# Fitting a minibinder to a helix and a strand edge of THEM4

How can one small protein cover a bulky aromatic ring, accommodate charges of both signs and satisfy the backbone of an exposed strand? That is the problem posed by this site on acyl-coenzyme A thioesterase THEM4 from Streptomyces. All structures and outcomes here are computed, and none comes from an experiment.

The target, possibly one domain of the protein: MTRLDRGAAGTCVLGIAHEGPPGYGHGGISAVLLDELMGWACAAAGMPGMTVSLQMRYHRPVPLESPLRVLAHVTGTEGRKEYVTGSITTEDDLSTVLVAAEGVFVSPDPEHAQALFPGMGGASR

The starting 81-residue minibinder: SDEEAIREAIENALPHAERRARALRAAGKDARIVAEVRFSERSGRYYGVISIEDENGRPYLHVELFIDGNFEVVKLDLPLQ

A model of the two together, with the target as the first chain:
């Protein structure tokens, strides 16, 4: 695995508004969290992009009211494509992956970058 | 150096942070970006922090950026503050 090494991590706690199964978070919320952190990882790598695909693997239910750790990092690039992986754990047990994901993001070419990601491609806002 | 690489990662991500802060402001919220480089004594590594905060210093968003080869060690040292 290439350790291209630009990654992002965040912490959050899900409440009753995000409940799916009783006591656990809705699976769609996990996808939102991972997509969010993957976007930050791409931006940190200098290649902000848009999600093209997101593959989710739900290994264990995500508990409500527990601090969660959401993690993503860029594993490689191929032209304007960015390959990203991510995971969700609880903060007190980082070795047990609750949800994993693989994403593909695409950074726009310079001609379109300003419209999609203002501040990219030259003149900073 | 690792510290310089983290500063670069923060600078690369600032436009993304500005876009998120502008969206919050358009929704009528006070949003302020705070960014800094930190050193973790536990992992022995530098990492970046970008937060977008309300008027009371509470984060709408708190993100930690890293560039190390030991992904798991960084996770152990970076709880939300």
């Amino acid at each position: 695995m290439t350790r291209l090494d630009r990654g992002a991590a965040g912490t959050c706690v899900l409440g009753i508004a995000h409940e799916g199964p009783p006591g656990y978070g809705h699976g769609g919320i996990s996808a939102v969290l991972l997509d969010e952190l993957m976007g930050w990882a791409c931006a940190a790598a200098g290649m902000p992009g848009m999600t093209v695909s997101l593959q989710m693997r739900y290994h264990r239910p995500v508990p409500l009211e527990s601090p969660l750790r959401v993690l993503a990092h860029v594993t490689g690039t191929e032209g304007r494509k960015e390959y990203v992986t991510g995971s969700i754990t609880t903060e007190d047990d980082l070795s047990t992956v609750l949800v994993a994901a693989e994403g593909v993001f695409v950074s726009p070419d310079p001609e379109h970058a300003q419209a999609l990601f203002p501040g990219m491609g030259g003149a900073s806002r | 150096s690792d510290e310089e690489a983290i500063r670069e990662a923060i600078e690369n991500a600032l436009p993304h942070a500005e876009r998120r802060a502008r969206a919050l402001r358009a929704a009528g919220k006070d949003a302020r970006i705070v960014a800094e480089v930190r050193f973790s004594e536990r992992s022995g590594r530098y990492y970046g922090v970008i937060s977008i905060e309300d008027e009371n210093g509470r984060p709408y968003l708190h993100v930690e950026l890293f560039i190390d080869g030991n992904f798991e060690v960084v996770k152990l040292d970076l709880p939300l503050q």

The binder's first helix and its second and third strands gather around target Trp40. The third strand also pairs with the target's backbone at Gly7 and Ala9, while binder Glu8 and Arg20 form salt bridges with target Arg6 and Glu36, respectively. Each mutant is made from the incumbent, the best design so far, which is initially the starting sequence.

## E72A

Is E72A a predicted upgrade over the incumbent for binding? No, it's a downgrade. Binder Glu72 sits in a loop with no steady partner on the target, and alanine only grazes target Ala9. The binder shifts, losing its salt bridge to target Arg6 and its hydrogen bond to target Ala44. Those losses may outweigh new contacts made by binder Pro15 and His16.

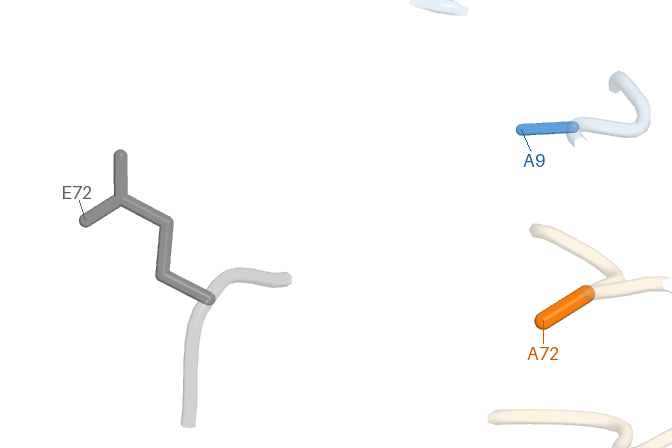
E72A beside target Ala9, with the old binder overlaid on the new pose, the old side chain gray, the new one orange and target residues blue. Dashes in these pictures mark polar contacts in a single prediction; the text follows the consensus of the predictions, so the two can differ.

## R20D

Does R20D hurt or help predicted binding? It hurts. Arg20, on the binder's first helix, forms a salt bridge with target Glu36, whereas aspartate merely brushes target Trp40. The pose moves, and the bridge to target Arg6 goes too. Losing a long, positive side chain near an acid is a likely cause.

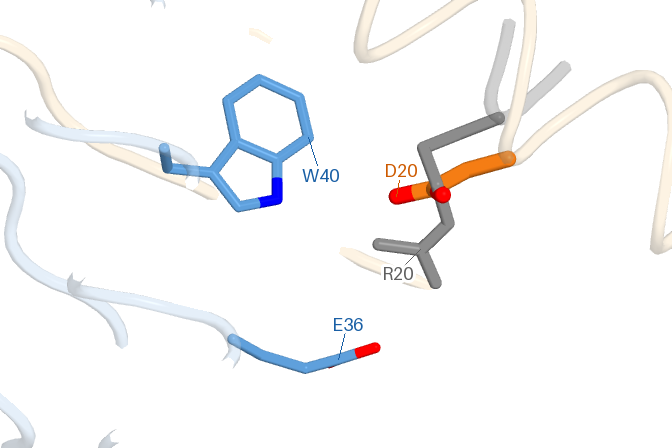
R20D with target Glu36 and Trp40.

## A9L/A13I/K75W

Is modelled binding tighter or looser after A9L/A13I/K75W? Much looser. In the incumbent's helix, Ala9 rests against target Arg6 and Ala13 against target Trp40 and Ala43, while its loop residue Lys75 has no steady contact. The mutant cannot be placed reliably on the target. Larger side chains may crowd the helix away, though no mutation is tested alone.

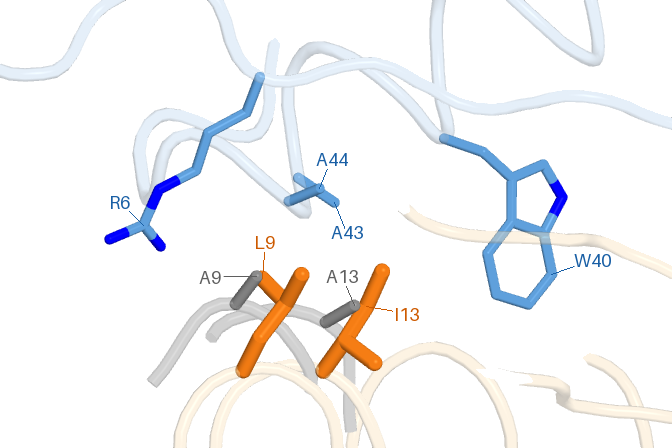
A9L and A13I with target Arg6, Trp40, Ala43 and Ala44.

## V63A/L78F/P79L

Is V63A/L78F/P79L a predicted upgrade? No, it's a large downgrade. At binder strand position 63, alanine still meets target Trp40 but offers less surface than valine. In the binder's tail, Phe78 loses a faint contact with target Thr11, while Leu79 newly reaches target Leu33 and Glu36. Binder Leu65 also leaves target Ala8. Thinner central packing may outweigh the gains along the tail.

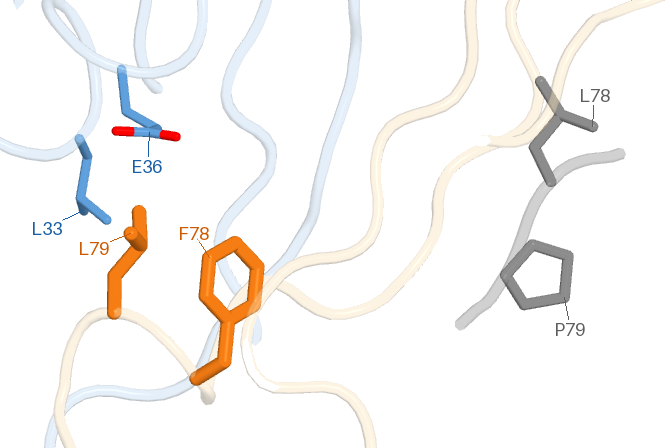
L78F and P79L with target Leu33 and Glu36, the old binder overlaid on the new pose.

## I50L

Is I50L expected to hurt or help binding? It hurts. Ile50, on the binder's second strand, lies against target Trp40, which leucine scarcely reaches. The two side chains are the same size but branch differently, so shape seems to matter here. A new contact between binder Leu78 and target Cys12 does not compensate.

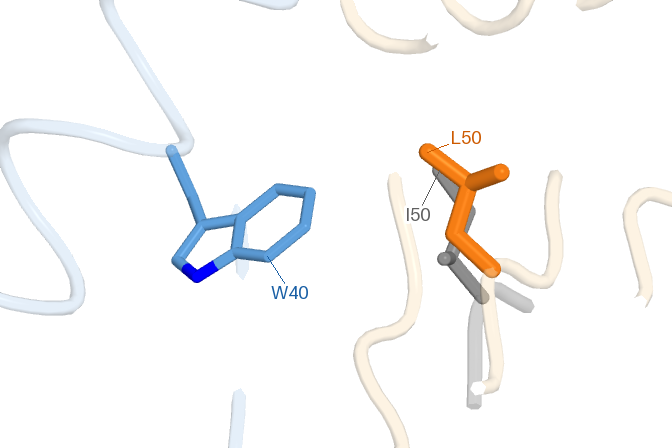
I50L with target Trp40.

## E64N

Tighter or looser predicted binding after E64N? Neither, really, so the incumbent stays. Binder position 64 hydrogen-bonds to target Ala9 from backbone to backbone, and asparagine preserves that bond. Strand pairing uses main-chain atoms, which probably explains why the charge can go.

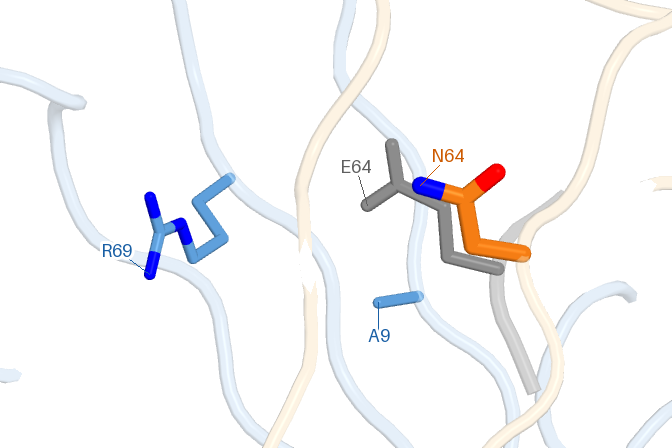
E64N with target Ala9 and Arg69.

## A17I/I67N/P79H

Does A17I/I67N/P79H upgrade computed binding? No, it's a steep downgrade. In the incumbent, helix residue Ala17 touches target Trp40, strand residue Ile67 touches target Arg6, and Pro79 has no steady partner. The mutant yields no trustworthy pose. Isoleucine might crowd the tryptophan, but the contacts cannot assign the cause.

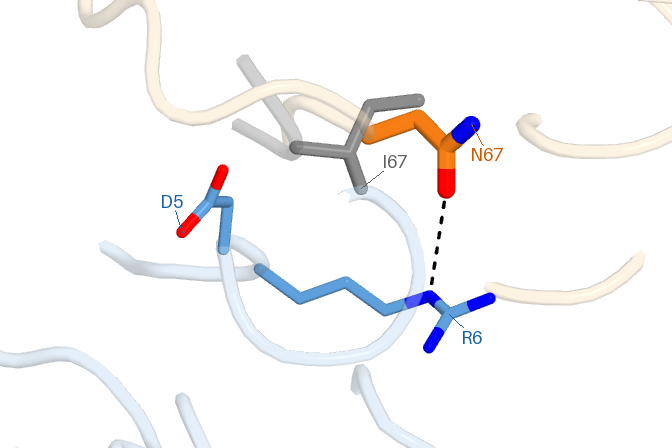
I67N with target Asp5 and Arg6.

## E8F/N12L/H16N

Does E8F/N12L/H16N hurt or help modelled binding? It hurts badly. Along the binder's helix, Phe8 gives up the salt bridge to target Arg6. Leu12 still touches target Gly46, but its side chain cannot hydrogen-bond to the backbone of target Ala44. Asn16 keeps target Trp40 and loses target Ala43. Removing polar anchors together plausibly does the damage, though their shares are unknown.

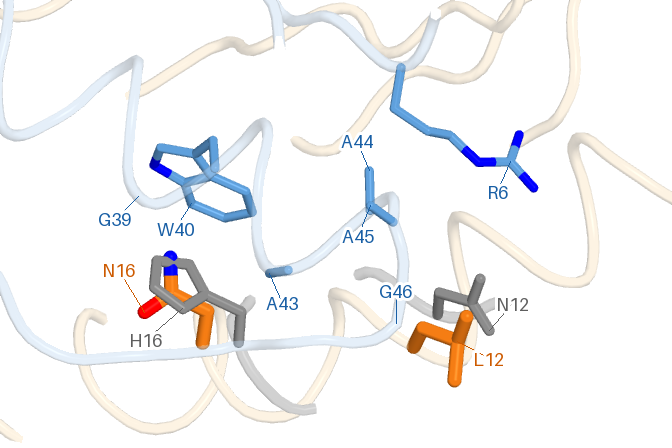
N12L and H16N with target residues including Trp40, Ala43, Ala44 and Gly46.

## L80Y

Is binding predicted to be tighter or looser after L80Y? Neither, and the mutation is not kept. Leu80, in the binder's tail, has no steady contact, while tyrosine reaches target His18. A contact so near the chain's end may repay little more than the cost of holding it still.

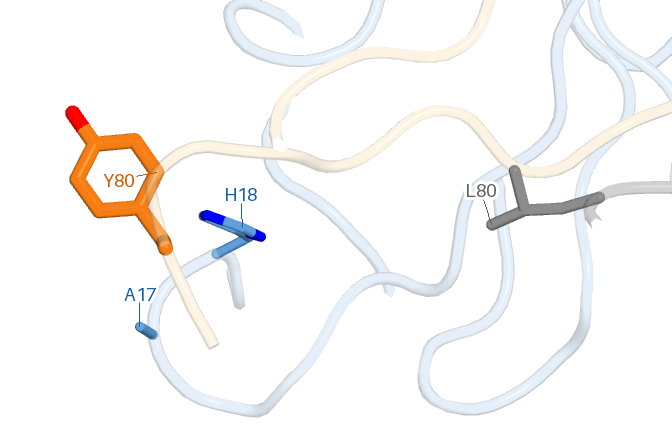
L80Y with target Ala17 and His18, the old binder overlaid on the new pose.

## R20V

Is R20V an upgrade in predicted binding? No, it's a downgrade. Valine on the binder's helix only skims target Glu36 and Trp40, and the arginine's salt bridge is gone, as are polar links to target Arg6 and Ala44. Since neutral and acidic replacements both fall short, losing arginine explains the pair better than charge repulsion alone.

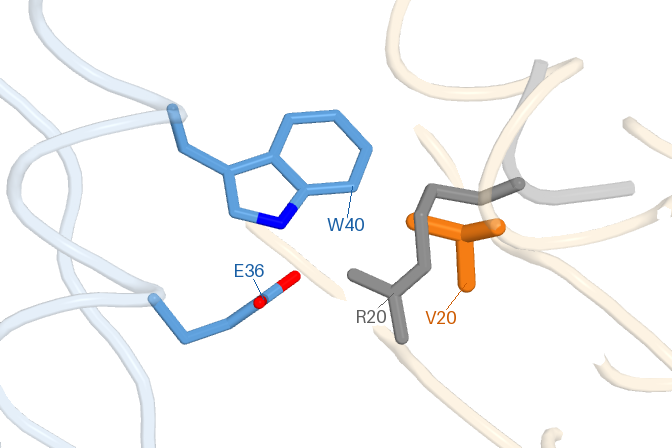
R20V with target Glu36 and Trp40.

## L76W

Does L76W hurt or help computed binding? Neither, so the incumbent stands. Binder loop residue Leu76 has no steady contact. Tryptophan spreads across target Gly10, Thr11, Leu33, Glu36, Leu37 and Val70 and adds a backbone hydrogen bond to that threonine, while binder Arg19 loses target Phe117. The contacts do not explain why so much new surface brings no benefit.

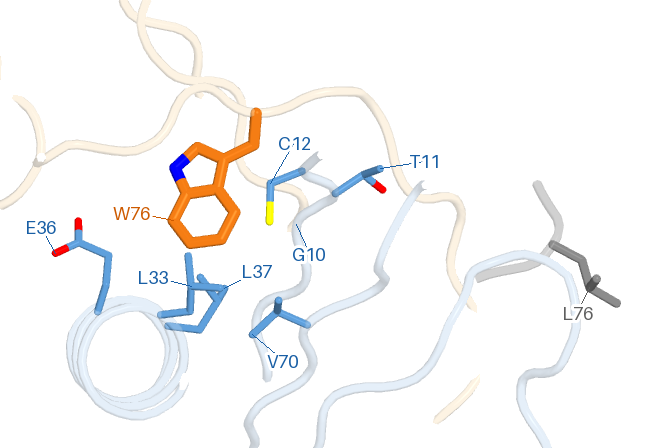
L76W with target residues including Thr11, Leu33, Glu36 and Leu37, the old binder overlaid on the new pose.

## E64D/L65F/L78M

Tighter or looser modelled binding after E64D/L65F/L78M? Looser. Binder Asp64 retains the backbone bond to target Ala9. Its neighbor Phe65 keeps leucine's contacts with target Ala8 and Ala44 and adds target Trp40, while binder Met78 has no steady partner. The pose shifts and binder Ile67 leaves target Arg6. The larger ring may act as a wedge, but its effect is not isolated.

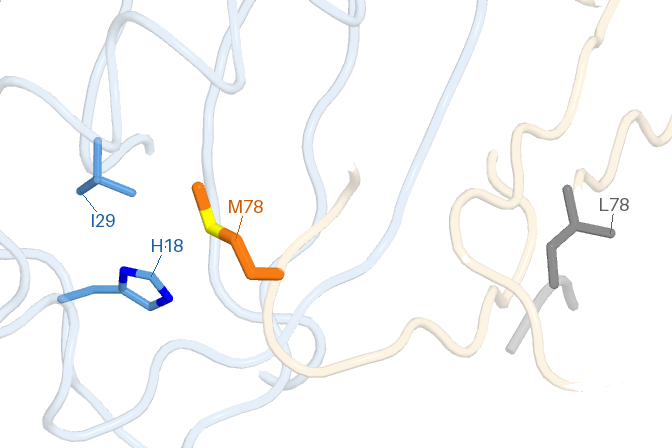
L78M with target His18 and Ile29, the old binder overlaid on the new pose.

## L61K/E64D/D68E

Is L61K/E64D/D68E an expected upgrade for binding? No, it's a downgrade. Binder strand position 61 trades contact with target Trp40 for a salt bridge to target Glu36. Binder Asp64 stays paired, and loop position 68 turns a faint contact with target Asp5 into a backbone hydrogen bond. The pose moves, and the polar gains may not make up for lost cover on the tryptophan.

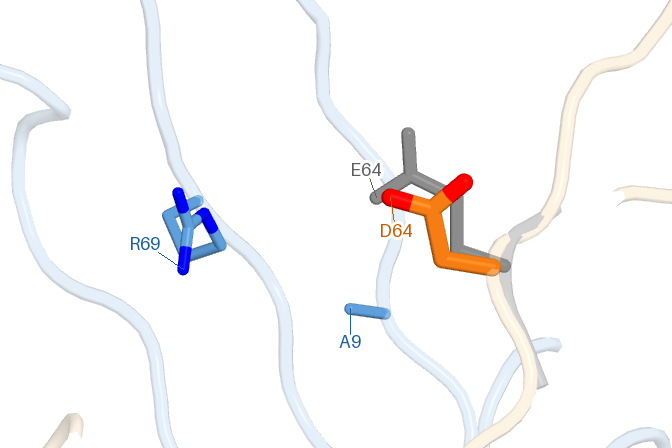
E64D with target Ala9 and Arg69.

## A13M/I67S/P79A

Does A13M/I67S/P79A hurt or help predicted binding? It hurts greatly. The mutations replace binder Ala13, which faces target Trp40 and Ala43, binder Ile67, which faces target Arg6, and an unengaged tail proline. No dependable pose emerges. Both mutants that enlarge position 13 end this way, suggesting little room there, although each carries other mutations.

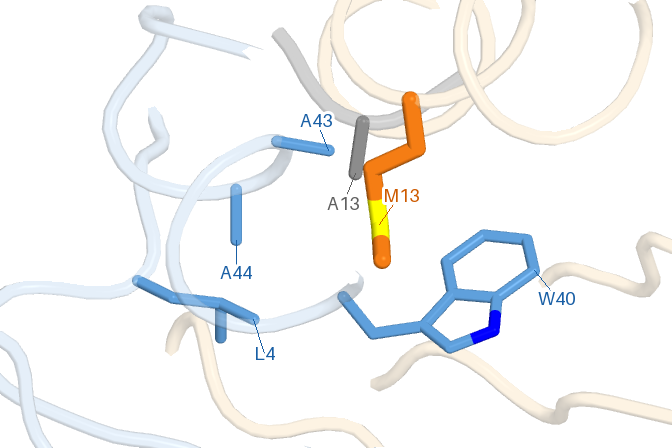
A13M with target Leu4, Trp40, Ala43 and Ala44.

## A5L

Is computed binding tighter or looser after A5L? Neither, really, and the starting design remains the incumbent. Early in the binder's helix, alanine and leucine alike only graze target Arg6, so the added carbons probably bury little. A new backbone hydrogen bond from binder Val74 to target Thr11 brings no evident gain.

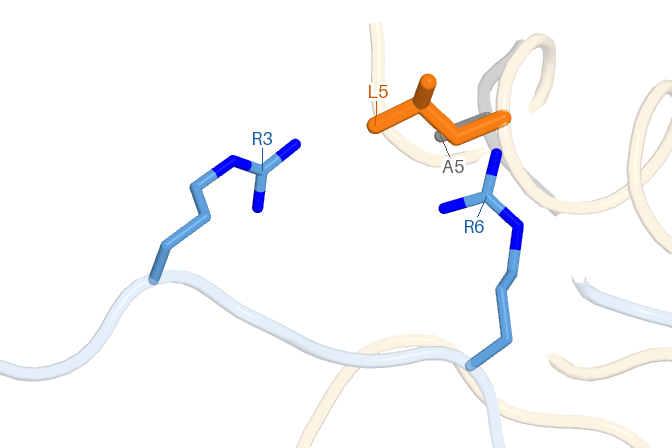
A5L with target Arg3 and Arg6.

## K75P

Is K75P a predicted upgrade over the incumbent? Yes, it's an upgrade, and it is carried forward. Neither lysine nor proline at this binder loop position steadily touches the target, though binder Ala9 gains contact with target Ala44. Proline restricts the backbone and may steady the loop, but the contacts alone do not establish why it helps.

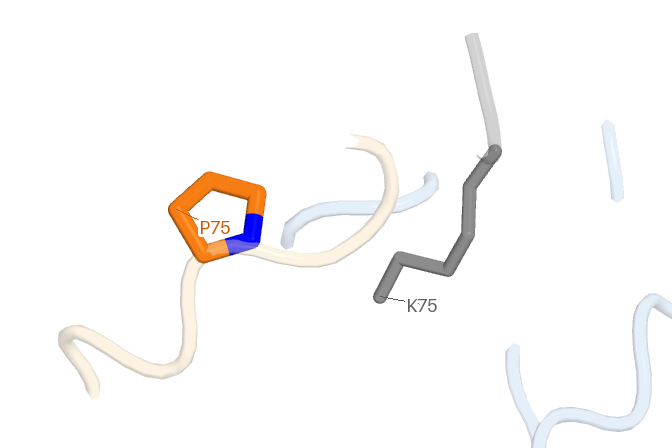
K75P with the old binder overlaid on the new pose and no target residue near enough to draw.

## H16R/I67N/G69P

Does H16R/I67N/G69P, added to K75P, hurt or help predicted binding? It helps, and this mutant becomes the incumbent. Binder Arg16 keeps histidine's contacts with target Trp40 and Ala43, adds target Gly39, and engages target Glu36 through a salt bridge and a hydrogen bond to its backbone. Arginine seems suited to the spot, with a long stem to lie along the ring and a charged tip to reach the acid.

Binder Asn67 touches target Arg6 more lightly than isoleucine does, while binder Pro69 settles against target Asp5, which glycine only brushes. The pose shifts, parting binder Ala9 from target Ala44 and binder Phe71 from target Leu71. The gain belongs to the three mutations together.

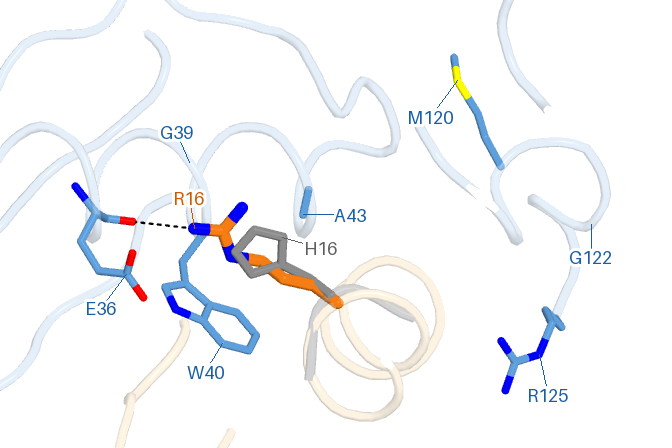
H16R with target residues including Glu36, Gly39, Trp40 and Ala43.

## What this target wants from a binder

The best design overall is H16R/I67N/G69P/K75P, which has a confidently modelled interface and is predicted to bind far better than the start.

Its sequence: SDEEAIREAIENALPRAERRARALRAAGKDARIVAEVRFSERSGRYYGVISIEDENGRPYLHVELFNDPNFEVVPLDLPLQ

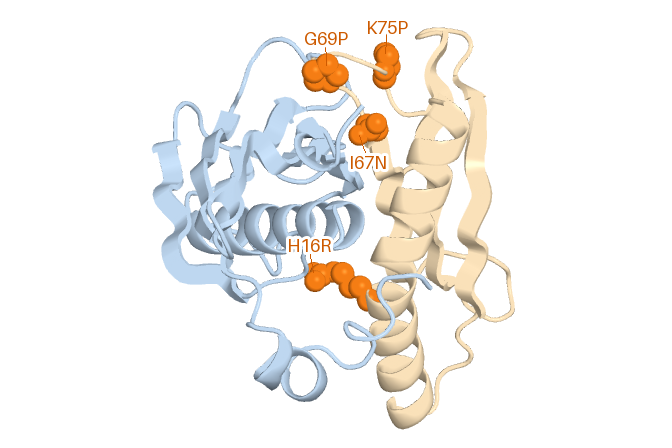
The whole final complex, with the target pale blue, the binder pale orange and side chains that differ from the start as orange spheres.

The predictions favor a close hydrophobic fit around target Trp40, built from small alanines at binder positions 13 and 17 and the aliphatic Ile50, Leu61 and Val63. Only position 50 is tested alone, and there even leucine falls short. Alongside, binder positions 64 and 66 pair with the target's strand through their backbones, with Leu65 between them resting on target Ala8 and Ala44. Position 64 accepts either glutamate or asparagine.

Around that center, the predictions favor complementary polar groups: binder Arg20 and Arg16 facing target Glu36, binder Glu8 facing target Arg6, and binder Asn12 bonding to the backbone of target Ala44. Proline is favored at binder loop position 75, while the evidence for Arg16, Asn67 and Pro69 applies only to the set.

They argue against removing binder Arg20 or trimming Glu72 to alanine and, less certainly, against enlarging the helix alanines at the heart of the interface, thinning the cover on the tryptophan or swapping polar anchors for hydrophobic groups. Extra contacts from bulky residues in the binder's tail bring no predicted benefit by themselves.